The target is NAD(P)H dehydrogenase (quinone) from Sphingobacteriaceae.

Target sequence: MEKKNILVINGHPDKESFNQLIADRYIDTAVSFGANVRSLMLGELDFDPNLKYGYRKRMELEPDLLMALDNILWSDHLVWVHPLWWWSYPAVMKGFIDRLFLPTIAFESREDGSYNKLFSGRTARIICTADTSEEDYIEQYKGSAFLQLKEGTLEFCGITPVYTTYLSPIYQVGKERLDHYLEIVSKTAEEDIHRLNMSK

Starting nanobody, numbered sequentially along the chain: QVQLQESGGGLVQPGGSLRLSCAASGFTFDIIESYWVRQAPEKGLEWVSTIIWSDGSTYYKDSVKGRFTVSRDNAKNTLYLQMNSLKPEDAAQYYCATLAIGKRLGLYRGQGTQVTVSS

Backbone model:
């Protein structure tokens, strides 16, 4: 049976964050169920997060961005771990997306106004941590981070389906609650690997 | 299977020239972008140049502008790097990397070729 390739991306800039523990638990579980796993800690990548010229002029792809692209192209399934900051994700993660999800790399315009989706053939999961309840996030703030990441970015570039996991609250909760979140992460990783193995 | 093979490295005096080649082999596919990167001993990878295959646009690291020229031969699926006015700082293992679409989008890299600059 061919092993599935999983890329786990921690979008939190701090490697000592709970987001890193989530990433580690997903990685450990996926490995235990037979996946090949690579990871990216976006806060440790060396790249300019500013798309200085927009699409007018191509910036260099730094070696860490080329390595990240190689990992995305290698993967069958991407896992994006991030906190909900200002109803979105951290600046380093937005910068990573801006600098790498470019025309001719992640998508390509056609003459009829449609797009070739260059990351197709991949699925994803978003694991979002927050203090705001999921109900308020969806109803009051329209699930804005998922709208940007799931629909506007990943699915636009052909990464589909995208599954979501929302863990709240995380600020000042006890160890028992945090351990429960990590068990949810393990169960979610197991489900993802089983689904990937069945889909071929 | 797509494979990339670099060649053309060697020993050259400061001020000299070398021409690197990177030949792609395997099934026919659409090449999108190609890159030259390099790595000196005990240093990280460093981007050198990019070429966009569709329109031939080229981009260079500031320290090599005017001295290096990247080009391609569509008929041979071969990437070139013409290196003039070589400096000791240019000594490195040079790798080509190519973003291409076969069955799906892939990034391919060769094993590299060594450039040594000494007087």
């Amino acid at each position: 049976m061919e092993k599935k390739n999983i890329l786990v991306i921690n979008g939190h800039p701090d490697k000592e964050s709970f987001n890193q523990l989530i990433a580690d638990r997903y990685i450990d579980t996926a490995v235990s169920f037979g996946a090949n796993v690579r990871s990216l800690m976006l806060g440790e990548l060396d790249f300019d997060p500013n798309l200085k010229y927009g699409y007018r002029k191509r910036m260099e792809l730094e070696p860490d961005l080329l390595m990240a692209l190689d990992n995305i192209l290698w993967s069958d399934h991407l896992v994006w771990v991030h906190p909900l900051w200002w109803w979105s994700y951290p600046a380093v993660m937005k910068g990573f997306i801006d600098r790498l999800f470019l025309p001719t790399i992640a998508f390509e315009s056609r003459e009829d106004g449609s797009y070739n989706k260059l990351f197709s053939g991949r699925t994803a999961r978003i694991i979002c941590t927050a203090d705001t309840s999921e109900e308020d996030y969806i109803e009051q703030y329209k699930g804005s981070a998922f709208l940007q990441l799931k629909e506007g970015t990943l699915e636009f570039c052909g990464i589909t389906p995208v599954y979501t996991t929302y863990l709240s609250p995380i600020y000042q909760v006890g160890k028992e609650r945090l351990d429960h979140y990590l068990e949810i992460v393990s169960k979610t990783a197991e489900e993802d690997i089983h689904r990937l193995n069945m889909s071929k | 299977q797509v494979q990339l093979q670099e060649s053309g490295g060697g020993l050259v005096q400061p001020g000299g020239s070398l021409r690197l080649s990177c030949a792609a082999s395997g099934f026919t596919f659409d090449i999108i972008e190609s890159y030259w990167v390099r790595q000196a001993p005990e240093k990280g990878l460093e981007w050198v140049s990019t070429i966009i295959w569709s329109d031939g646009s080229t981009y260079y690291k500031d320290s090599v502008k005017g001295r290096f020229t990247v080009s391609r031969d569509n008929a041979k699926n071969t990437l070139y790097l013409q290196m003039n006015s070589l400096k000791p700082e240019d000594a490195a293992q040079y790798y080509c990397a190519t973003l291409a679409i076969g069955k799906r989008l892939g990034l391919y890299r060769g094993q590299g070729t060594q450039v040594t600059v000494s007087s």

All structures and binding effects described here are predicted by computation; none has been measured.

## Mutant L105W

Computed binding goes down when L105W is introduced into CDR3 of the starting design. In the parent, meaning the best design so far, Leu105 rests against the target's Leu73, Leu118 and Phe119. The mutant cannot be placed reliably on the target, so its contacts are unknown, but the indole may be too bulky for this hydrophobic patch.

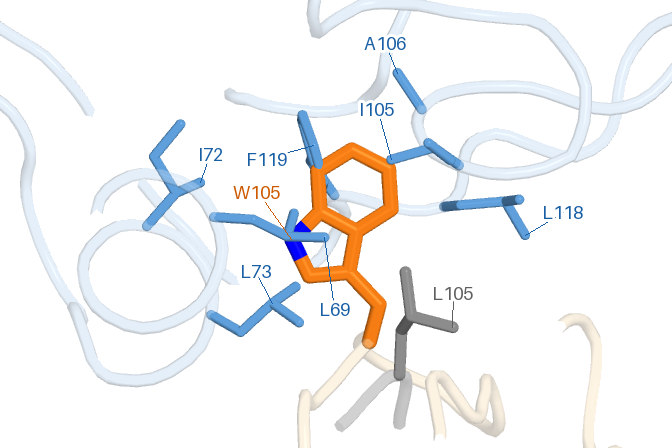
L105W overlaid on the parent's pose, with the old side chain gray, the new one orange, and target residues including Leu73, Leu118 and Phe119 blue. Only one of the repeated predictions is pictured each time, with dashes for its possible hydrogen bonds; some don't hold up in repeat predictions, and the text doesn't count them.

## Mutant L107H

L107H, also in CDR3, is predicted to bind worse than the parent. The binder's Leu107 packs against the target's Asp70, on a helix that also carries Leu66, Leu69 and Leu73. Histidine yields no dependable model of the complex; a polar ring plausibly suits these leucine-rich surroundings less well than an aliphatic side chain.

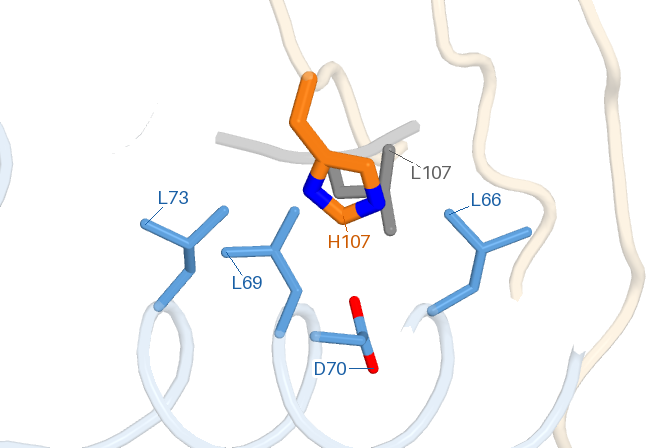
L107H beside the target's Leu66, Leu69, Asp70 and Leu73.

## Mutant I32L

The CDR1 mutant I32L is superior by the score and becomes the parent. Ile32 lies against the target's Thr104, whereas Leu32 lies against its Leu118. Moving the branch point one carbon away from the backbone may let a side chain of the same size reach a more hydrophobic partner.

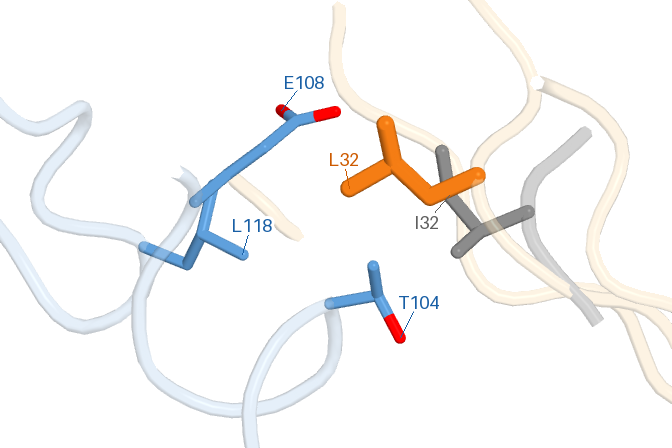
I32L with the target's Thr104, Glu108 and Leu118.

## Mutant L107G

With L107G, computed binding goes down sharply. Glycine removes the side chain that meets the target's Asp70, and the mutant's binding position is uncertain. Lost packing and a more flexible CDR3 backbone could both contribute.

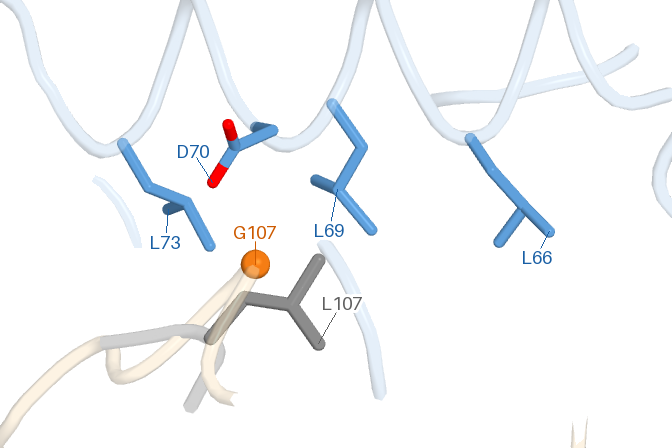
L107G overlaid on the parent's pose, near the target's Leu66, Leu69, Asp70 and Leu73.

## Mutant L32P

L32P is expected to hurt binding severely. It replaces the leucine that contacts the target's Leu118, and no trustworthy arrangement of the two proteins emerges. Proline reaches less far than leucine or isoleucine and restricts the backbone, so it may distort CDR1 as well as give up packing.

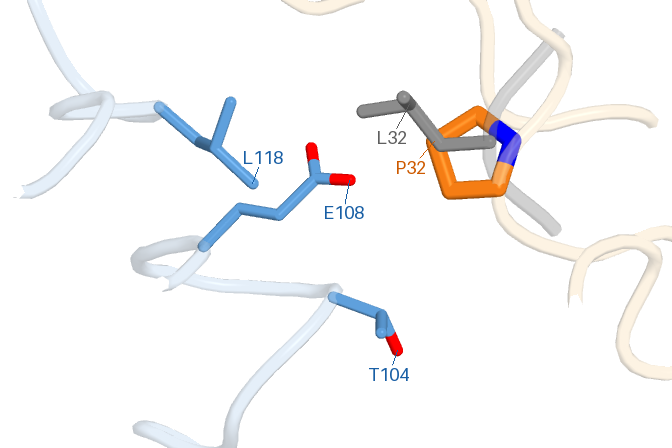
L32P with the target's Thr104, Glu108 and Leu118.

## Mutant R104N

By the score, the CDR3 mutant R104N is far inferior. In the parent, Arg104 forms a salt bridge with the target's Asp76 and a hydrogen bond to the backbone of its Ser75, while lying near the like charge of its Arg122. The mutant's contacts cannot be assigned, but asparagine is short and neutral. The favorable interactions of arginine apparently outweigh any repulsion.

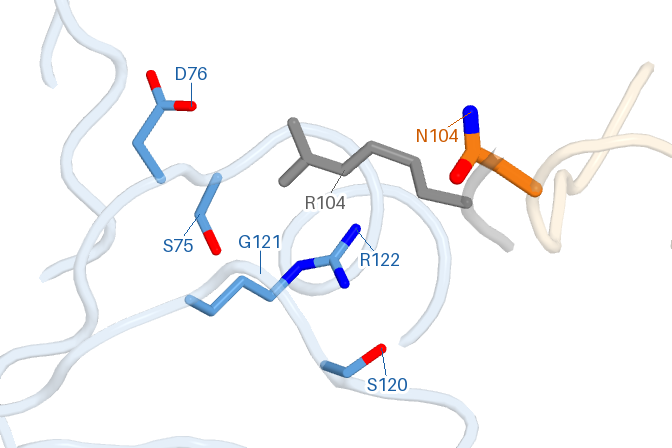
R104N among target residues including Ser75, Asp76 and Arg122.

## Mutant Y59D

The nanobody carrying Y59D in CDR2 is predicted to bind much worse. Its parent's Tyr59 packs against the target's Lys57 and Arg58. Although aspartate complements their charge, it gives no reliable bound structure. These long basic side chains may be better served by a broad ring to lie against than by a short carboxylate.

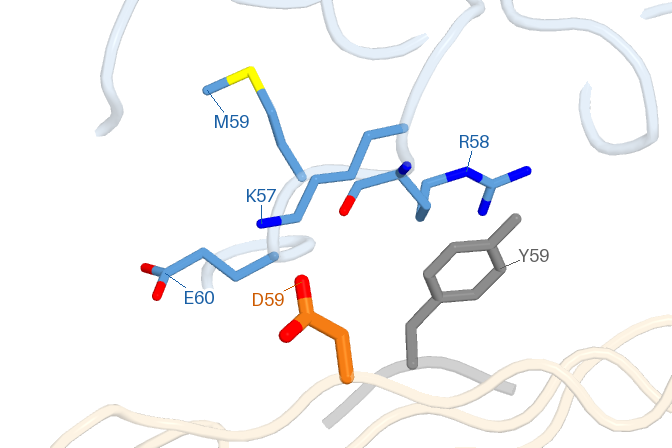
Y59D beside the target's Lys57, Arg58, Met59 and Glu60.

## Mutant I101L

Computed binding goes up with I101L, and this CDR3 mutation is carried forward. Both isoleucine and leucine only graze the target's Leu118, so the contacts do not explain the gain.

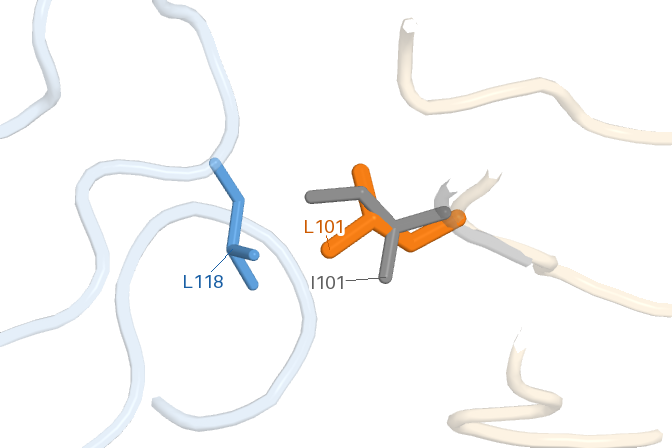
I101L next to the target's Leu118.

## Mutant I52F

I52F, in CDR2, is far inferior to the parent by the score. Ile52 makes only glancing contact with the target's Arg58 and Thr104, and the phenylalanine mutant has no well-defined placement. Light contact need not imply spare room: the rigid ring may crowd the target or the binder's own neighboring residues.

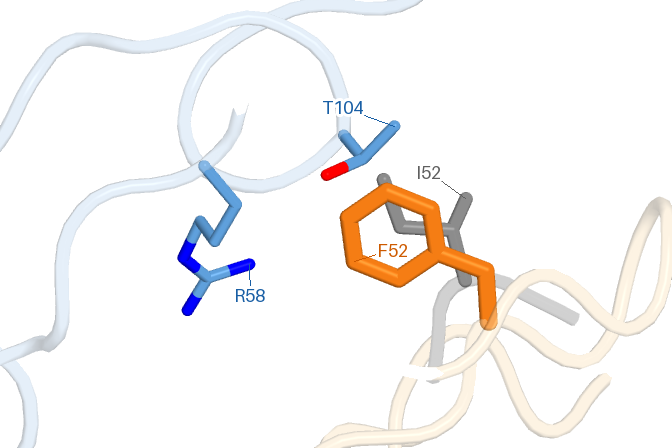
I52F with the target's Arg58 and Thr104.

## Mutant L107F

L107F is expected to hurt considerably. Phenylalanine packs against the target's Asp70 as leucine does, yet elsewhere the binder's Tyr59 loses its contact with the target's Lys57. The larger ring may shift the nanobody as a whole, which suggests that hydrophobicity alone is not enough at this position.

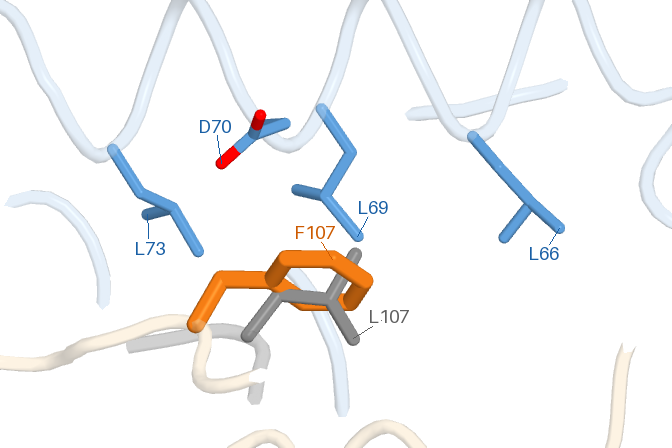
L107F beside the target's Leu66, Leu69, Asp70 and Leu73.

## Mutant L107E

Computed binding goes down steeply with L107E. The mutant complex is too uncertain to interpret, but a carboxylate in place of Leu107 would probably be repelled by the target's Asp70. Taken with histidine, glycine and phenylalanine, the result points to a preference for a medium-sized aliphatic side chain.

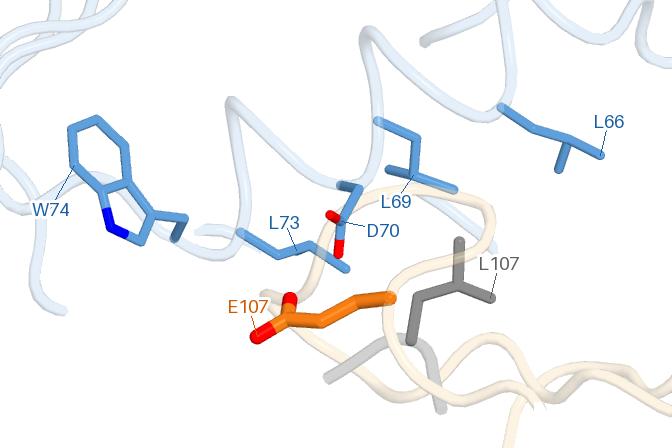
L107E overlaid on the parent's pose, near target residues including Leu66, Asp70 and Trp74.

## Mutant G106Y

The CDR3 mutant G106Y is predicted to bind better and takes over as the parent. Tyrosine, like glycine, merely brushes the target's Leu73, and the contact changes occur elsewhere. The binder's Trp47 gains packing with the target's Leu61, its Lys61 gains a salt bridge to the target's Glu60, and its Leu105 gains a backbone hydrogen bond with the target's Arg122. Meanwhile, the binder's Tyr35 and Leu45 lose contact with the target's Leu66 and Pro63, respectively. The benefit may therefore come from a resettling of the interface.

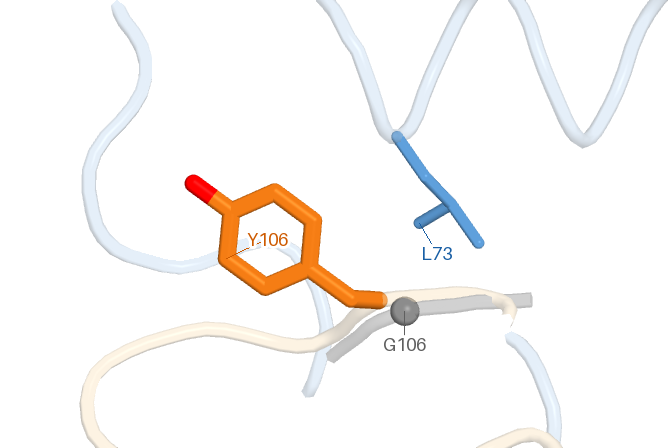
G106Y next to the target's Leu73.

## Mutant D30R

D30R is expected to help greatly, and this CDR1 mutation is retained. Asp30 has no consistent partner on the target, whereas Arg30 forms a salt bridge with the target's Glu108. A long, positive side chain near this acid is a likely source of the gain. Packing also increases elsewhere: the binder's Tyr35, Arg104 and Tyr106 settle against the target's Leu66, Arg122 and Leu73, respectively.

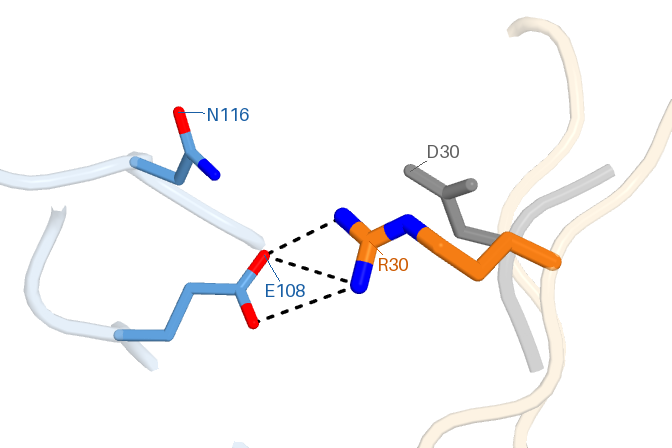
D30R with the target's Glu108 and Asn116.

## Mutant E33L

The CDR1 mutant E33L is predicted to bind far worse. The parent's Glu33 engages three target residues, forming a salt bridge with Arg58, hydrogen bonding to Thr104, and packing against Thr104 and Ile105. Leucine keeps only the packing with Thr104. The binder's Ile52 and Tyr106 also lose their packing with the target's Thr104 and Leu73, respectively. A nonpolar side chain seems unable to make up for the lost polar interactions.

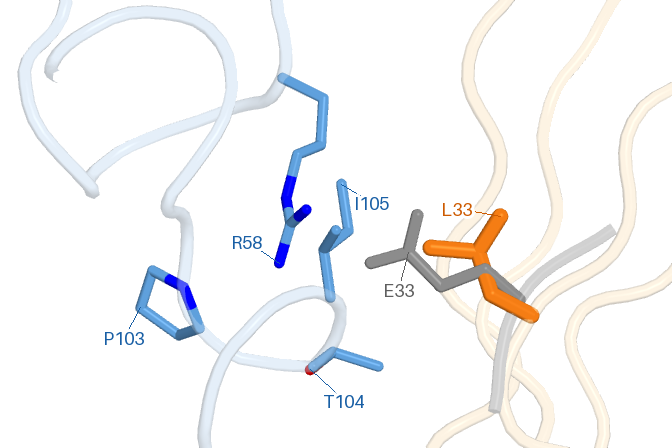
E33L with the target's Arg58, Pro103, Thr104 and Ile105.

## Mutant E33V

E33V is inferior to the parent by the score. Valine likewise packs against the target's Thr104 without the salt bridge or hydrogen bond, and the binder's Ile52 again loses its packing there. The binder's Tyr106 keeps its contact this time, which may partly account for the smaller penalty. Both substitutions suggest that the carboxylate is what matters at position 33.

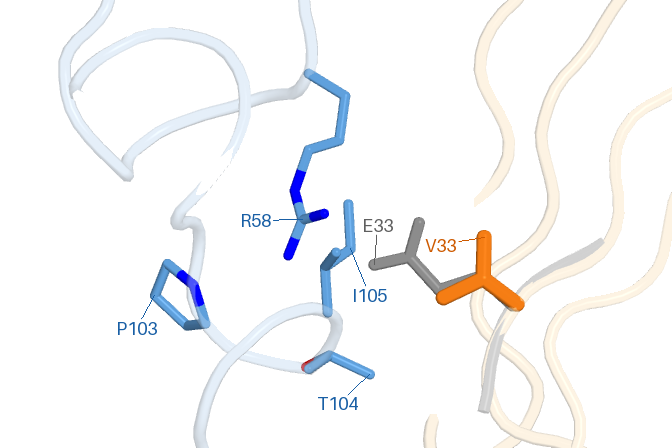
E33V with the target's Arg58, Pro103, Thr104 and Ile105.

## The resulting design and the target's preferences

The best design is D30R/I32L/I101L/G106Y, which is predicted to bind far better than the starting nanobody.

Final sequence: QVQLQESGGGLVQPGGSLRLSCAASGFTFRILESYWVRQAPEKGLEWVSTIIWSDGSTYYKDSVKGRFTVSRDNAKNTLYLQMNSLKPEDAAQYYCATLALGKRLYLYRGQGTQVTVSS

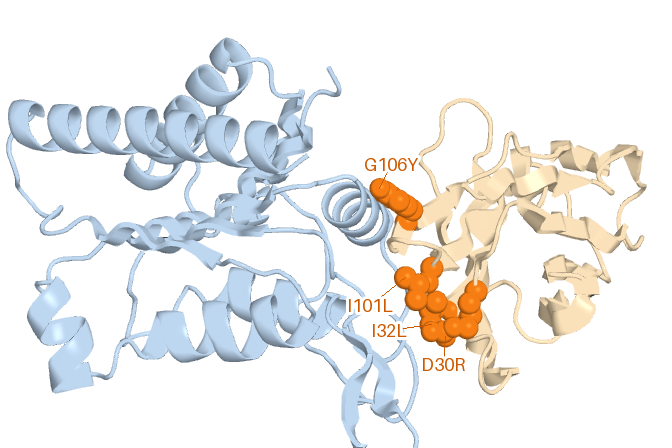
The whole final complex, with the target pale blue, the binder pale orange and the side chains of D30R/I32L/I101L/G106Y as orange spheres.

The predictions favor a binder that pairs the target's charged loop residues with opposite charges. The binder's Arg30, Glu33 and Arg104 meet the target's Glu108, Arg58 and Asp76, respectively, and each is superior by the score to the alternatives tried. The binder's Lys61 adds a modelled salt bridge to the target's Glu60, although no mutation tests its importance.

For packing, the predictions favor leucine at binder position 32, against the target's Leu118; at 105, against its Leu73, Leu118 and Phe119; and at 107, against its Leu66 and Asp70. Isoleucine is preferred to phenylalanine at 52, and leucine to isoleucine at 101, the latter for no evident reason. Tyrosine suits position 59, alongside the target's Lys57 and Arg58, and position 106, beside its Leu73. The binder's Tyr35, Leu45, Trp47 and Leu99 complete the modelled interface but are not varied.

The changes expected to hurt are rings at binder positions 52, 105 and 107, proline at 32, glycine at 107, acidic side chains at 59 and 107, and removal of the charge at 33 or 104.